Researcher: The target is a MarR family transcriptional regulator from Mycetocola reblochoni. Its site is made of helices and loops, including both ends of the chain.

Target sequence: MRELAQDFPIGSVTLSEYDVLFTLSRYPGRTARLRDITGQVFLSQPSVSRMVDRLVGRGLVSKGQDPHDGRSAIVTMTEQGVHEFRAAAVKHSRTISEIMTAALTPDDMSELARITAKLHRNGPGEPTA

Starting 70-residue minibinder: HLEELYEYQGDNKSIAILKSKDGRTIIVTIEKDKDGFETEIIRIIKDGITLVFVFDGDTMELLRYMRYRN

Here is the predicted structure of the unmutated complex.
Amino acid sequence: MRELAQDFPIGSVTLSEYDVLFTLSRYPGRTARLRDITGQVFLSQPSVSRMVDRLVGRGLVSKGQDPHDGRSAIVTMTEQGVHEFRAAAVKHSRTISEIMTAALTPDDMSELARITAKLHRNGPGEPTA
Amino acid sequence: HLEELYEYQGDNKSIAILKSKDGRTIIVTIEKDKDGFETEIIRIIKDGITLVFVFDGDTMELLRYMRYRN
């Protein structure tokens, strides 16, 4: 399957829909401004806006106005959204495991975890080659 | 077993390039944006096929997966 920036389904939501719900789940009250969501996802602002409107239509999020800035939209995950997000998170984790174990051995996975930890611990350094 | 071929570590971006004996090239990228949000991107390249996994760098939850042919 060849894709440029195509959504990949995970159960009842796509990867991009999951990304928005995941982002909301990280905010207090599962509520964030639309522009804050845009800054945290791999989508353009027009795409995020259309995605949120689609999620509103599905009853997974609600959209309102920022009481301190009427031109800003505030997005809140609904109870149905929380339910769908949790179900998708389970399938999301299983899907990654299946894809990664098809592409990587357990030894590869251990080495990648080690390298990831090393990259986090070290500051600016010289390239190695 | 993965052989590390290249490593760069900057303030907001770190990269490691690895090669396996079975011909895979694996590129690990860690990026941090202005808001402190961290993303880890793993690319696995073999036989003209690229798998891309994009993770939240703090929780390691998958944000995006892509597959394509070059």

Modeller: Every structure and effect on binding here is computed, with nothing measured. All swaps are in the binder, and each trial is compared with the reference, the best design so far.

Researcher: The first trial puts tyrosine in place of Leu5, phenylalanine in place of Tyr6, glutamate in place of Gln9 and tyrosine in place of Arg64. Leu5 and Tyr6 lack steady contacts, Gln9 meets target Leu119 and Asn122, and Arg64 meets target Phe42. What happens to complex formation?

Modeller: It is predicted to be disfavoured. The variant cannot be placed reliably, so the cause is unclear.

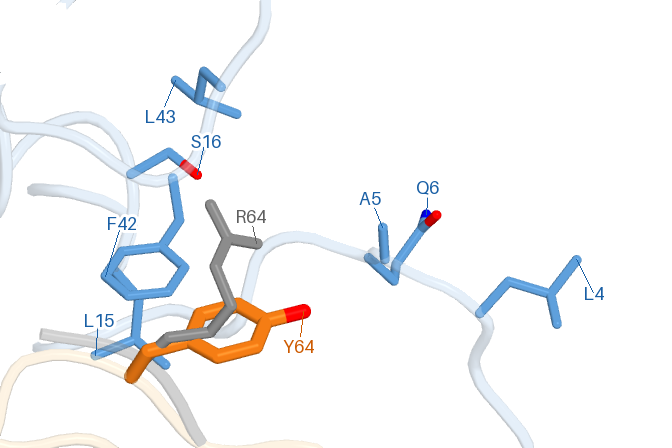
Tyrosine (orange) in place of Arg64 (gray), overlaid on the reference pose near target Leu15, Phe42 and Leu43 (blue). In every panel, a dashed line is a polar contact in that particular model; the text counts only contacts that most of the models share.

Researcher: Next come phenylalanine in place of Leu2, isoleucine in place of Leu5, valine in place of Ile30 and methionine in place of Leu62. Leu2 touches target Asp108, Glu111 and Leu112; Ile30, target Leu119 and His120; Leu62, target His92 and Ile96. Briefly, the effect on binding?

Modeller: Essentially none is predicted, so the reference stays. Phe2 and Val30 keep the same partners, suggesting some tolerance of hydrophobic size.

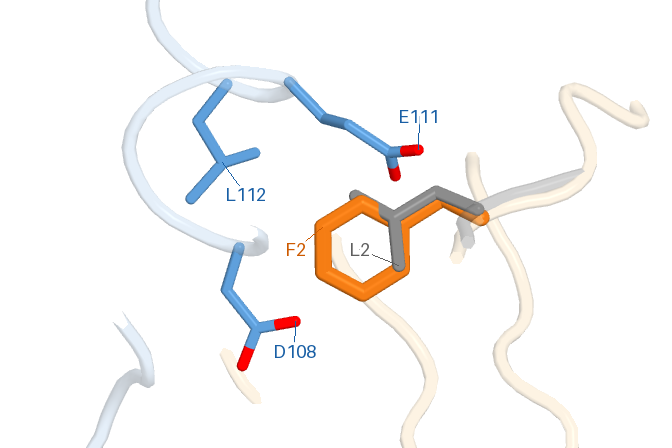
Phenylalanine in place of Leu2, with the reference overlaid on the new pose, beside target Asp108, Glu111 and Leu112.

Researcher: Take leucine in place of Glu4, glutamine in place of Glu7, isoleucine in place of Ala16 and leucine in place of Arg67. Both glutamates form salt bridges with target Lys118, Glu7 and Ala16 touch target Leu119, and Arg67 grazes target Glu3. Weaker or stronger?

Modeller: Weaker, the prediction says. No dependable arrangement emerges, though losing both acidic partners of Lys118 could contribute.

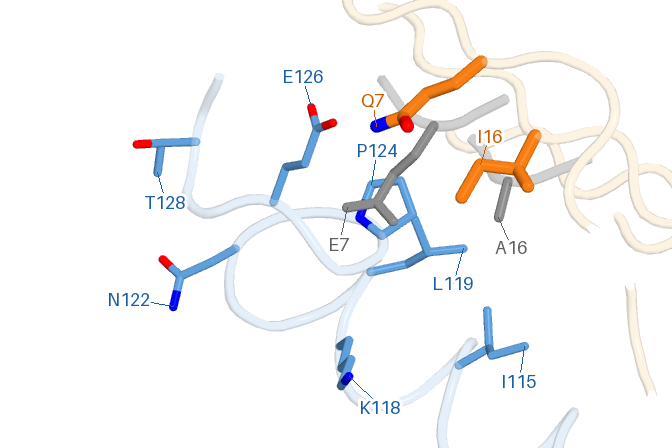
Glutamine in place of Glu7 and isoleucine in place of Ala16, near target Ile115, Lys118 and Leu119.

Researcher: Now tyrosine in place of Glu4, aspartate in place of Glu7, histidine in place of Phe55 and proline in place of Glu61. Phe55 rests on target Met100, and Glu61 brushes target Tyr18 and Phe22. True or false: this binds less tightly.

Modeller: True, as predicted. Its placement is uncertain, and no single swap can be blamed.

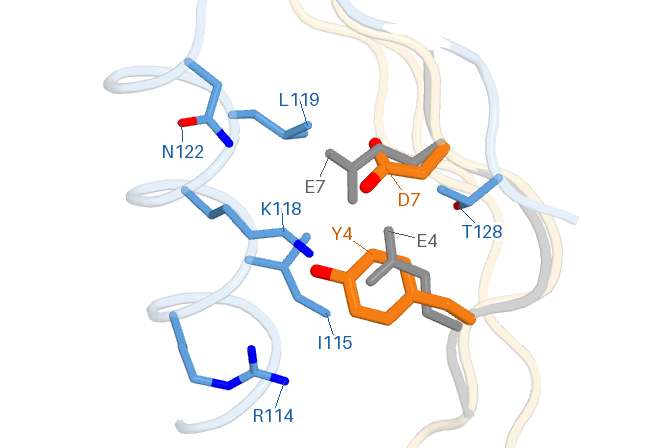
Aspartate in place of Glu7 and tyrosine in place of Glu4, overlaid on the reference pose near target Ile115, Lys118 and Leu119.

Researcher: Consider valine in place of Leu62 alone. This loop leucine lies against target His92 and Ile96, with a backbone hydrogen bond to His92. Is the variant the better binder?

Modeller: Yes, predicted better, and it becomes the reference. Val62 keeps only Ile96, and binder Leu2 loses its backbone hydrogen bond to target Glu111. A compact side chain may suit the loop, but the contacts don't explain the gain.

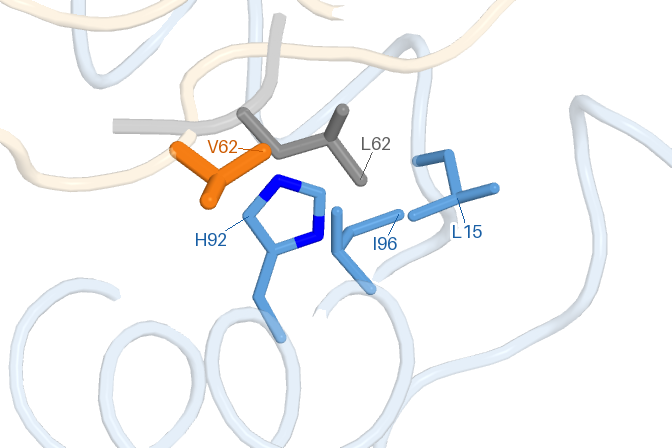
Valine in place of Leu62, near target Leu15, His92 and Ile96.

Researcher: Then glycine in place of Ala16, histidine in place of Phe53, phenylalanine in place of Glu61 and phenylalanine in place of Tyr65. Ala16 and Glu61 make only glancing contact. Phe53 and Tyr65 cover target Ile96 and Ile99, with Phe53 also reaching Met100. Is binding increased, decreased or unchanged?

Modeller: Predicted to be greatly decreased, with no trustworthy structure. Polar histidine may suit that hydrophobic patch poorly, but it isn't tested alone.

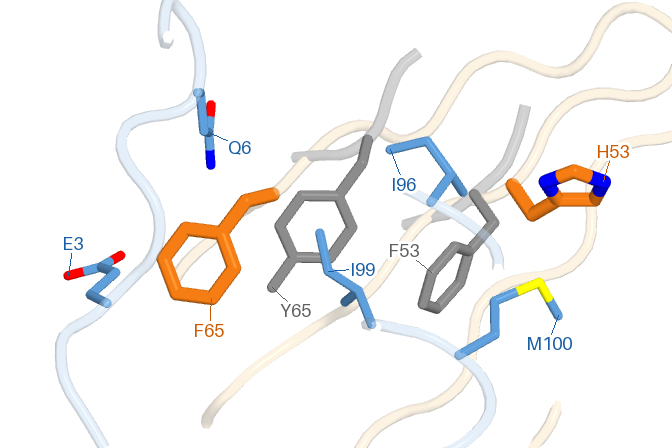
Phenylalanine in place of Tyr65 and histidine in place of Phe53, overlaid on the reference pose near target Ile96, Ile99 and Met100.

Researcher: How does tryptophan in place of Tyr65, on the sixth strand against those same isoleucines, affect complex formation?

Modeller: It is predicted to leave it about the same, and isn't kept. The larger ring adds target Thr95, apparently to little benefit.

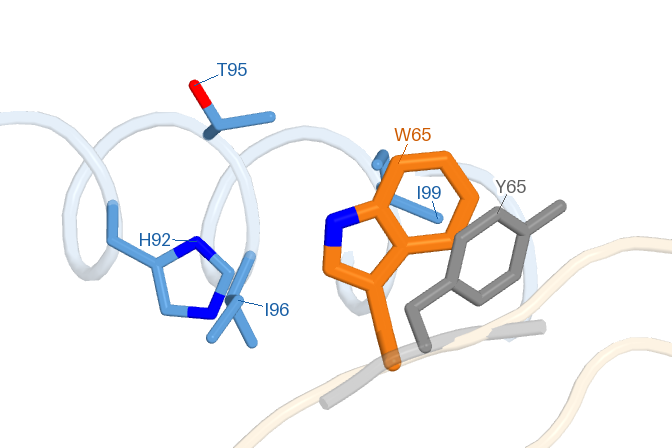
Tryptophan in place of Tyr65, near target His92, Thr95, Ile96 and Ile99.

Researcher: Briefly, methionine in place of Phe55, on the fifth strand against target Met100, and binding?

Modeller: No appreciable effect is predicted, so the reference stands. Met55 still meets Met100, so a flexible hydrophobic chain seems to serve as well as a ring.

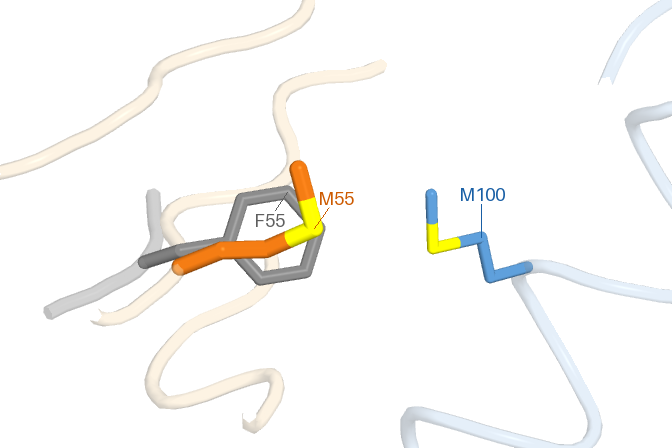
Methionine in place of Phe55, beside target Met100.

Researcher: Next are alanine in place of Val28, leucine in place of Lys32, isoleucine in place of Phe55 and lysine in place of Leu63. Val28 and Lys32 hardly reach the target, while Phe55 meets its Met100 and Leu63 its Phe22. Weaker or stronger?

Modeller: Weaker is the expectation. Without a reliable structure, the contacts offer no explanation.

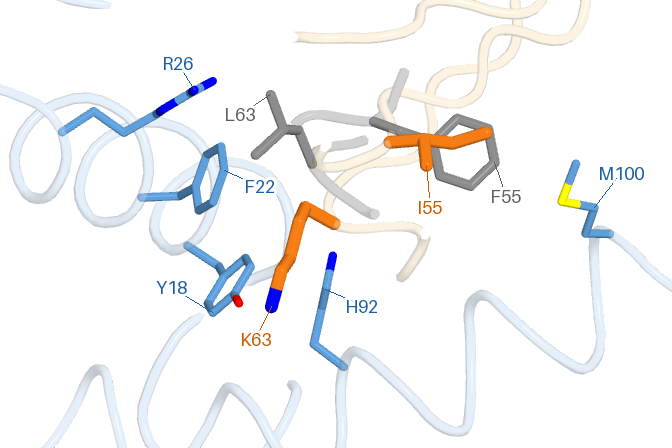
Lysine in place of Leu63 and isoleucine in place of Phe55, near target Tyr18, Phe22 and Met100.

Researcher: Take arginine in place of Asp11, methionine in place of both Ile26 and Phe55, and phenylalanine in place of Asp56. Asp11 skims target Pro124, and Ile26 target Leu112. Asp56 touches target Phe22 and pairs with target Arg26. True or false: binding loosens.

Modeller: True, by prediction. Met26 settles against target Leu104 and Leu112, but Met55 loses steady contact. Phe56 lies against Arg26 without the salt bridge, which may be the costlier loss.

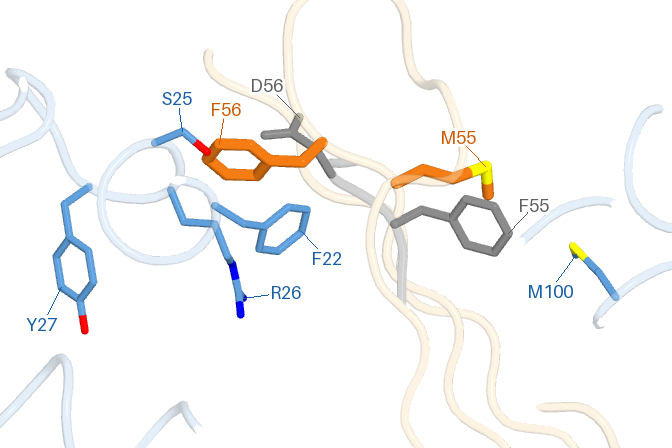
Phenylalanine in place of Asp56 and methionine in place of Phe55, near target Phe22, Arg26 and Met100.

Researcher: What about lysine in place of Glu7, the first-strand residue bridging to target Lys118 and touching Leu119? A better binder?

Modeller: No, predicted worse. Lys7 keeps the Leu119 contact but brings a positive charge close to Lys118, probably turning attraction into repulsion.

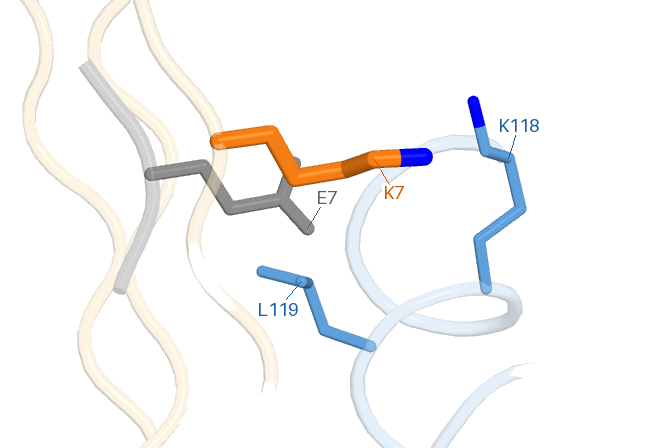
Lysine in place of Glu7, beside target Lys118 and Leu119.

Researcher: Now threonine in place of Glu7, lysine in place of Gln9, methionine in place of Phe55 and glutamate in place of Arg67. The first three have the partners already described, and Arg67 grazes target Glu3 and Gln6. How would you classify binding?

Modeller: Increased, in the prediction, and all four swaps carry forward. Thr7 gives up the salt bridge, Lys9 keeps target Leu119, and Met55 keeps target Met100. Glu67 makes a backbone-to-backbone hydrogen bond with target Ala5, which may help, though no swap can take sole credit.

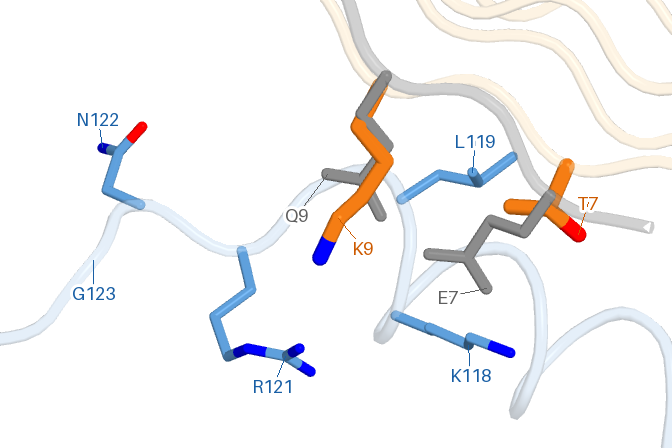
Lysine in place of Gln9 and threonine in place of Glu7, near target Lys118, Leu119 and Asn122.

Researcher: Then isoleucine in place of Glu4, aspartate in place of Asn12, valine in place of Ala16 and arginine in place of Glu67. Glu4 engages target Ile115 and Lys118, Asn12 has no steady partner, Ala16 brushes target Ile115 and Leu119, and Glu67 holds target Ala5. What happens to complex formation?

Modeller: It is predicted to be disfavoured. Arg67 retains the backbone bond, but Ile4 cannot bridge to Lys118, and binder Glu40 loses its hydrogen bond to target Thr116. Those polar losses may be responsible.

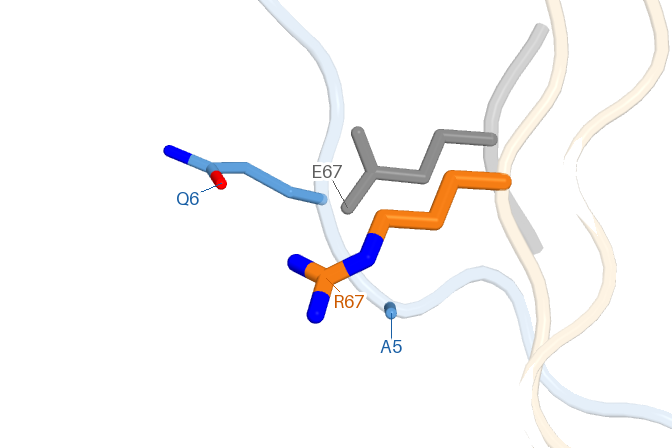
Arginine in place of Glu67, beside target Ala5 and Gln6.

Researcher: Consider glutamate in place of Thr7, serine in place of Leu63, tryptophan in place of Tyr65 and tyrosine in place of Glu67. Thr7 skims target Leu119, Leu63 meets target Phe22, Tyr65 touches target Phe8, Leu15, Ile96 and Ile99, and Glu67 holds target Ala5. Briefly, binding?

Modeller: It is predicted to improve greatly, making this the reference. Glu7 restores its bridge to target Lys118, and Ser63 keeps Phe22. Trp65 trades Leu15 for target His92 and Thr95, while Tyr67 keeps Ala5 and adds packing and a hydrogen bond with target Gln6. Tryptophan alone made little difference earlier, so the gain probably involves its companions.

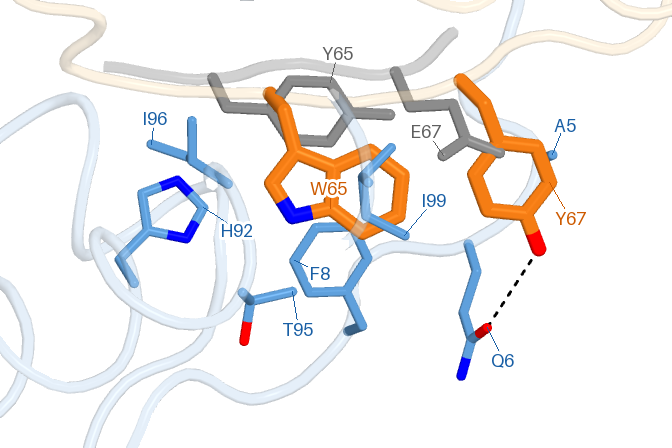
Tryptophan in place of Tyr65 and tyrosine in place of Glu67, near target Ala5, Gln6, Phe8, His92 and Ile99.

Researcher: Would glutamate in place of Tyr67, the residue against target Ala5 and Gln6, bind weaker or stronger?

Modeller: Far weaker, by prediction. Glu67 scarcely reaches Ala5, and both hydrogen bonds go. Glutamate managed the backbone bond in an earlier design, so tyrosine's advantage likely lies in its added hold on Gln6.

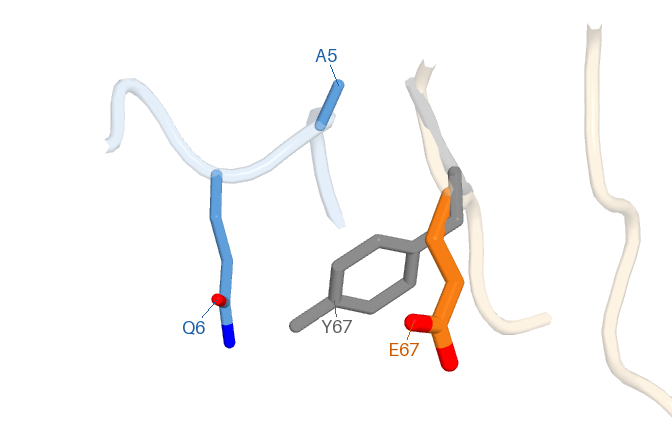
Glutamate in place of Tyr67, beside target Ala5 and Gln6.

Researcher: Take serine in place of Glu4, methionine in place of both Glu7 and Leu51, and proline in place of Val52. The glutamates pair with target Lys118, Leu51 touches target Ile99, and Val52 target Phe42. True or false: this binds less tightly.

Modeller: True, it is predicted to bind far less tightly. No credible placement emerges. Both acids are gone and proline may disrupt the fifth strand, but these effects can't be separated.

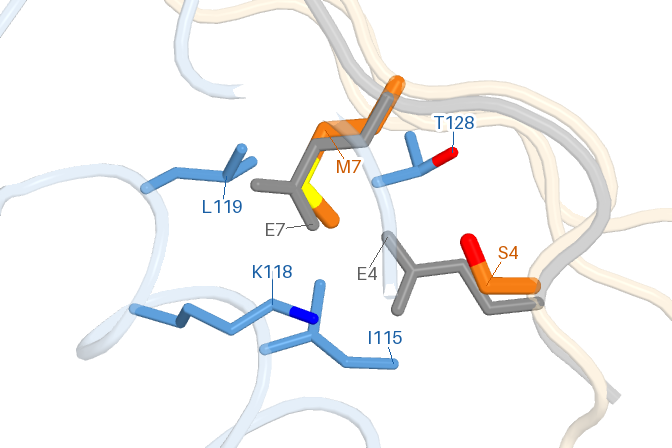
Methionine in place of Glu7 and serine in place of Glu4, overlaid on the reference pose near target Ile115, Lys118 and Leu119.

Researcher: Which design is best overall?

Modeller: The one from the fourteenth trial, predicted to bind far better than the start. It differs by Lys9, Met55, Val62, Ser63, Trp65 and Tyr67.

Its sequence: HLEELYEYKGDNKSIAILKSKDGRTIIVTIEKDKDGFETEIIRIIKDGITLVFVMDGDTMEVSRWMYYRN

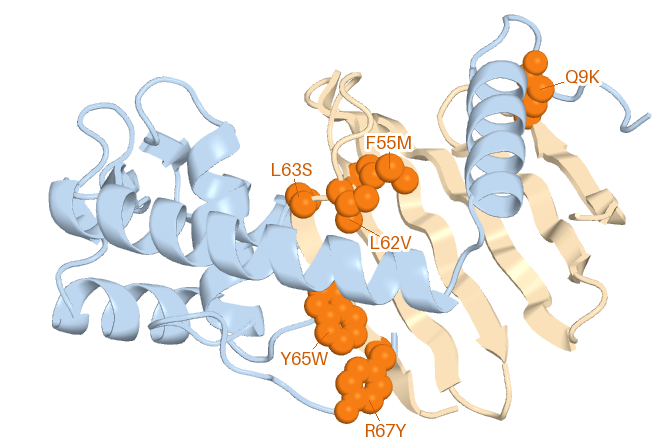
The whole final complex, with the target pale blue, the binder pale orange and side chains that differ from the start as orange spheres.

Researcher: What does this target want from a binder?

Modeller: The predictions favour tyrosine at binder position 67, against target Ala5 and Gln6, and compact valine at 62, against target Ile96. Single swaps support both. They also favour acids at 4 and 7 facing target Lys118, although a design with Thr7 did gain, and, less certainly, an acid at 56 facing target Arg26.

The target's Ile96, Ile99 and Met100 appear to want hydrophobic cover: phenylalanine at binder position 53, phenylalanine or methionine at 55, and tyrosine or tryptophan at 65. The predictions argue against lysine at 7 and against giving up Tyr67 for glutamate. From combined swaps only, they also discourage leaving Lys118 without an acidic partner, histidine at 53 and proline within the fifth strand.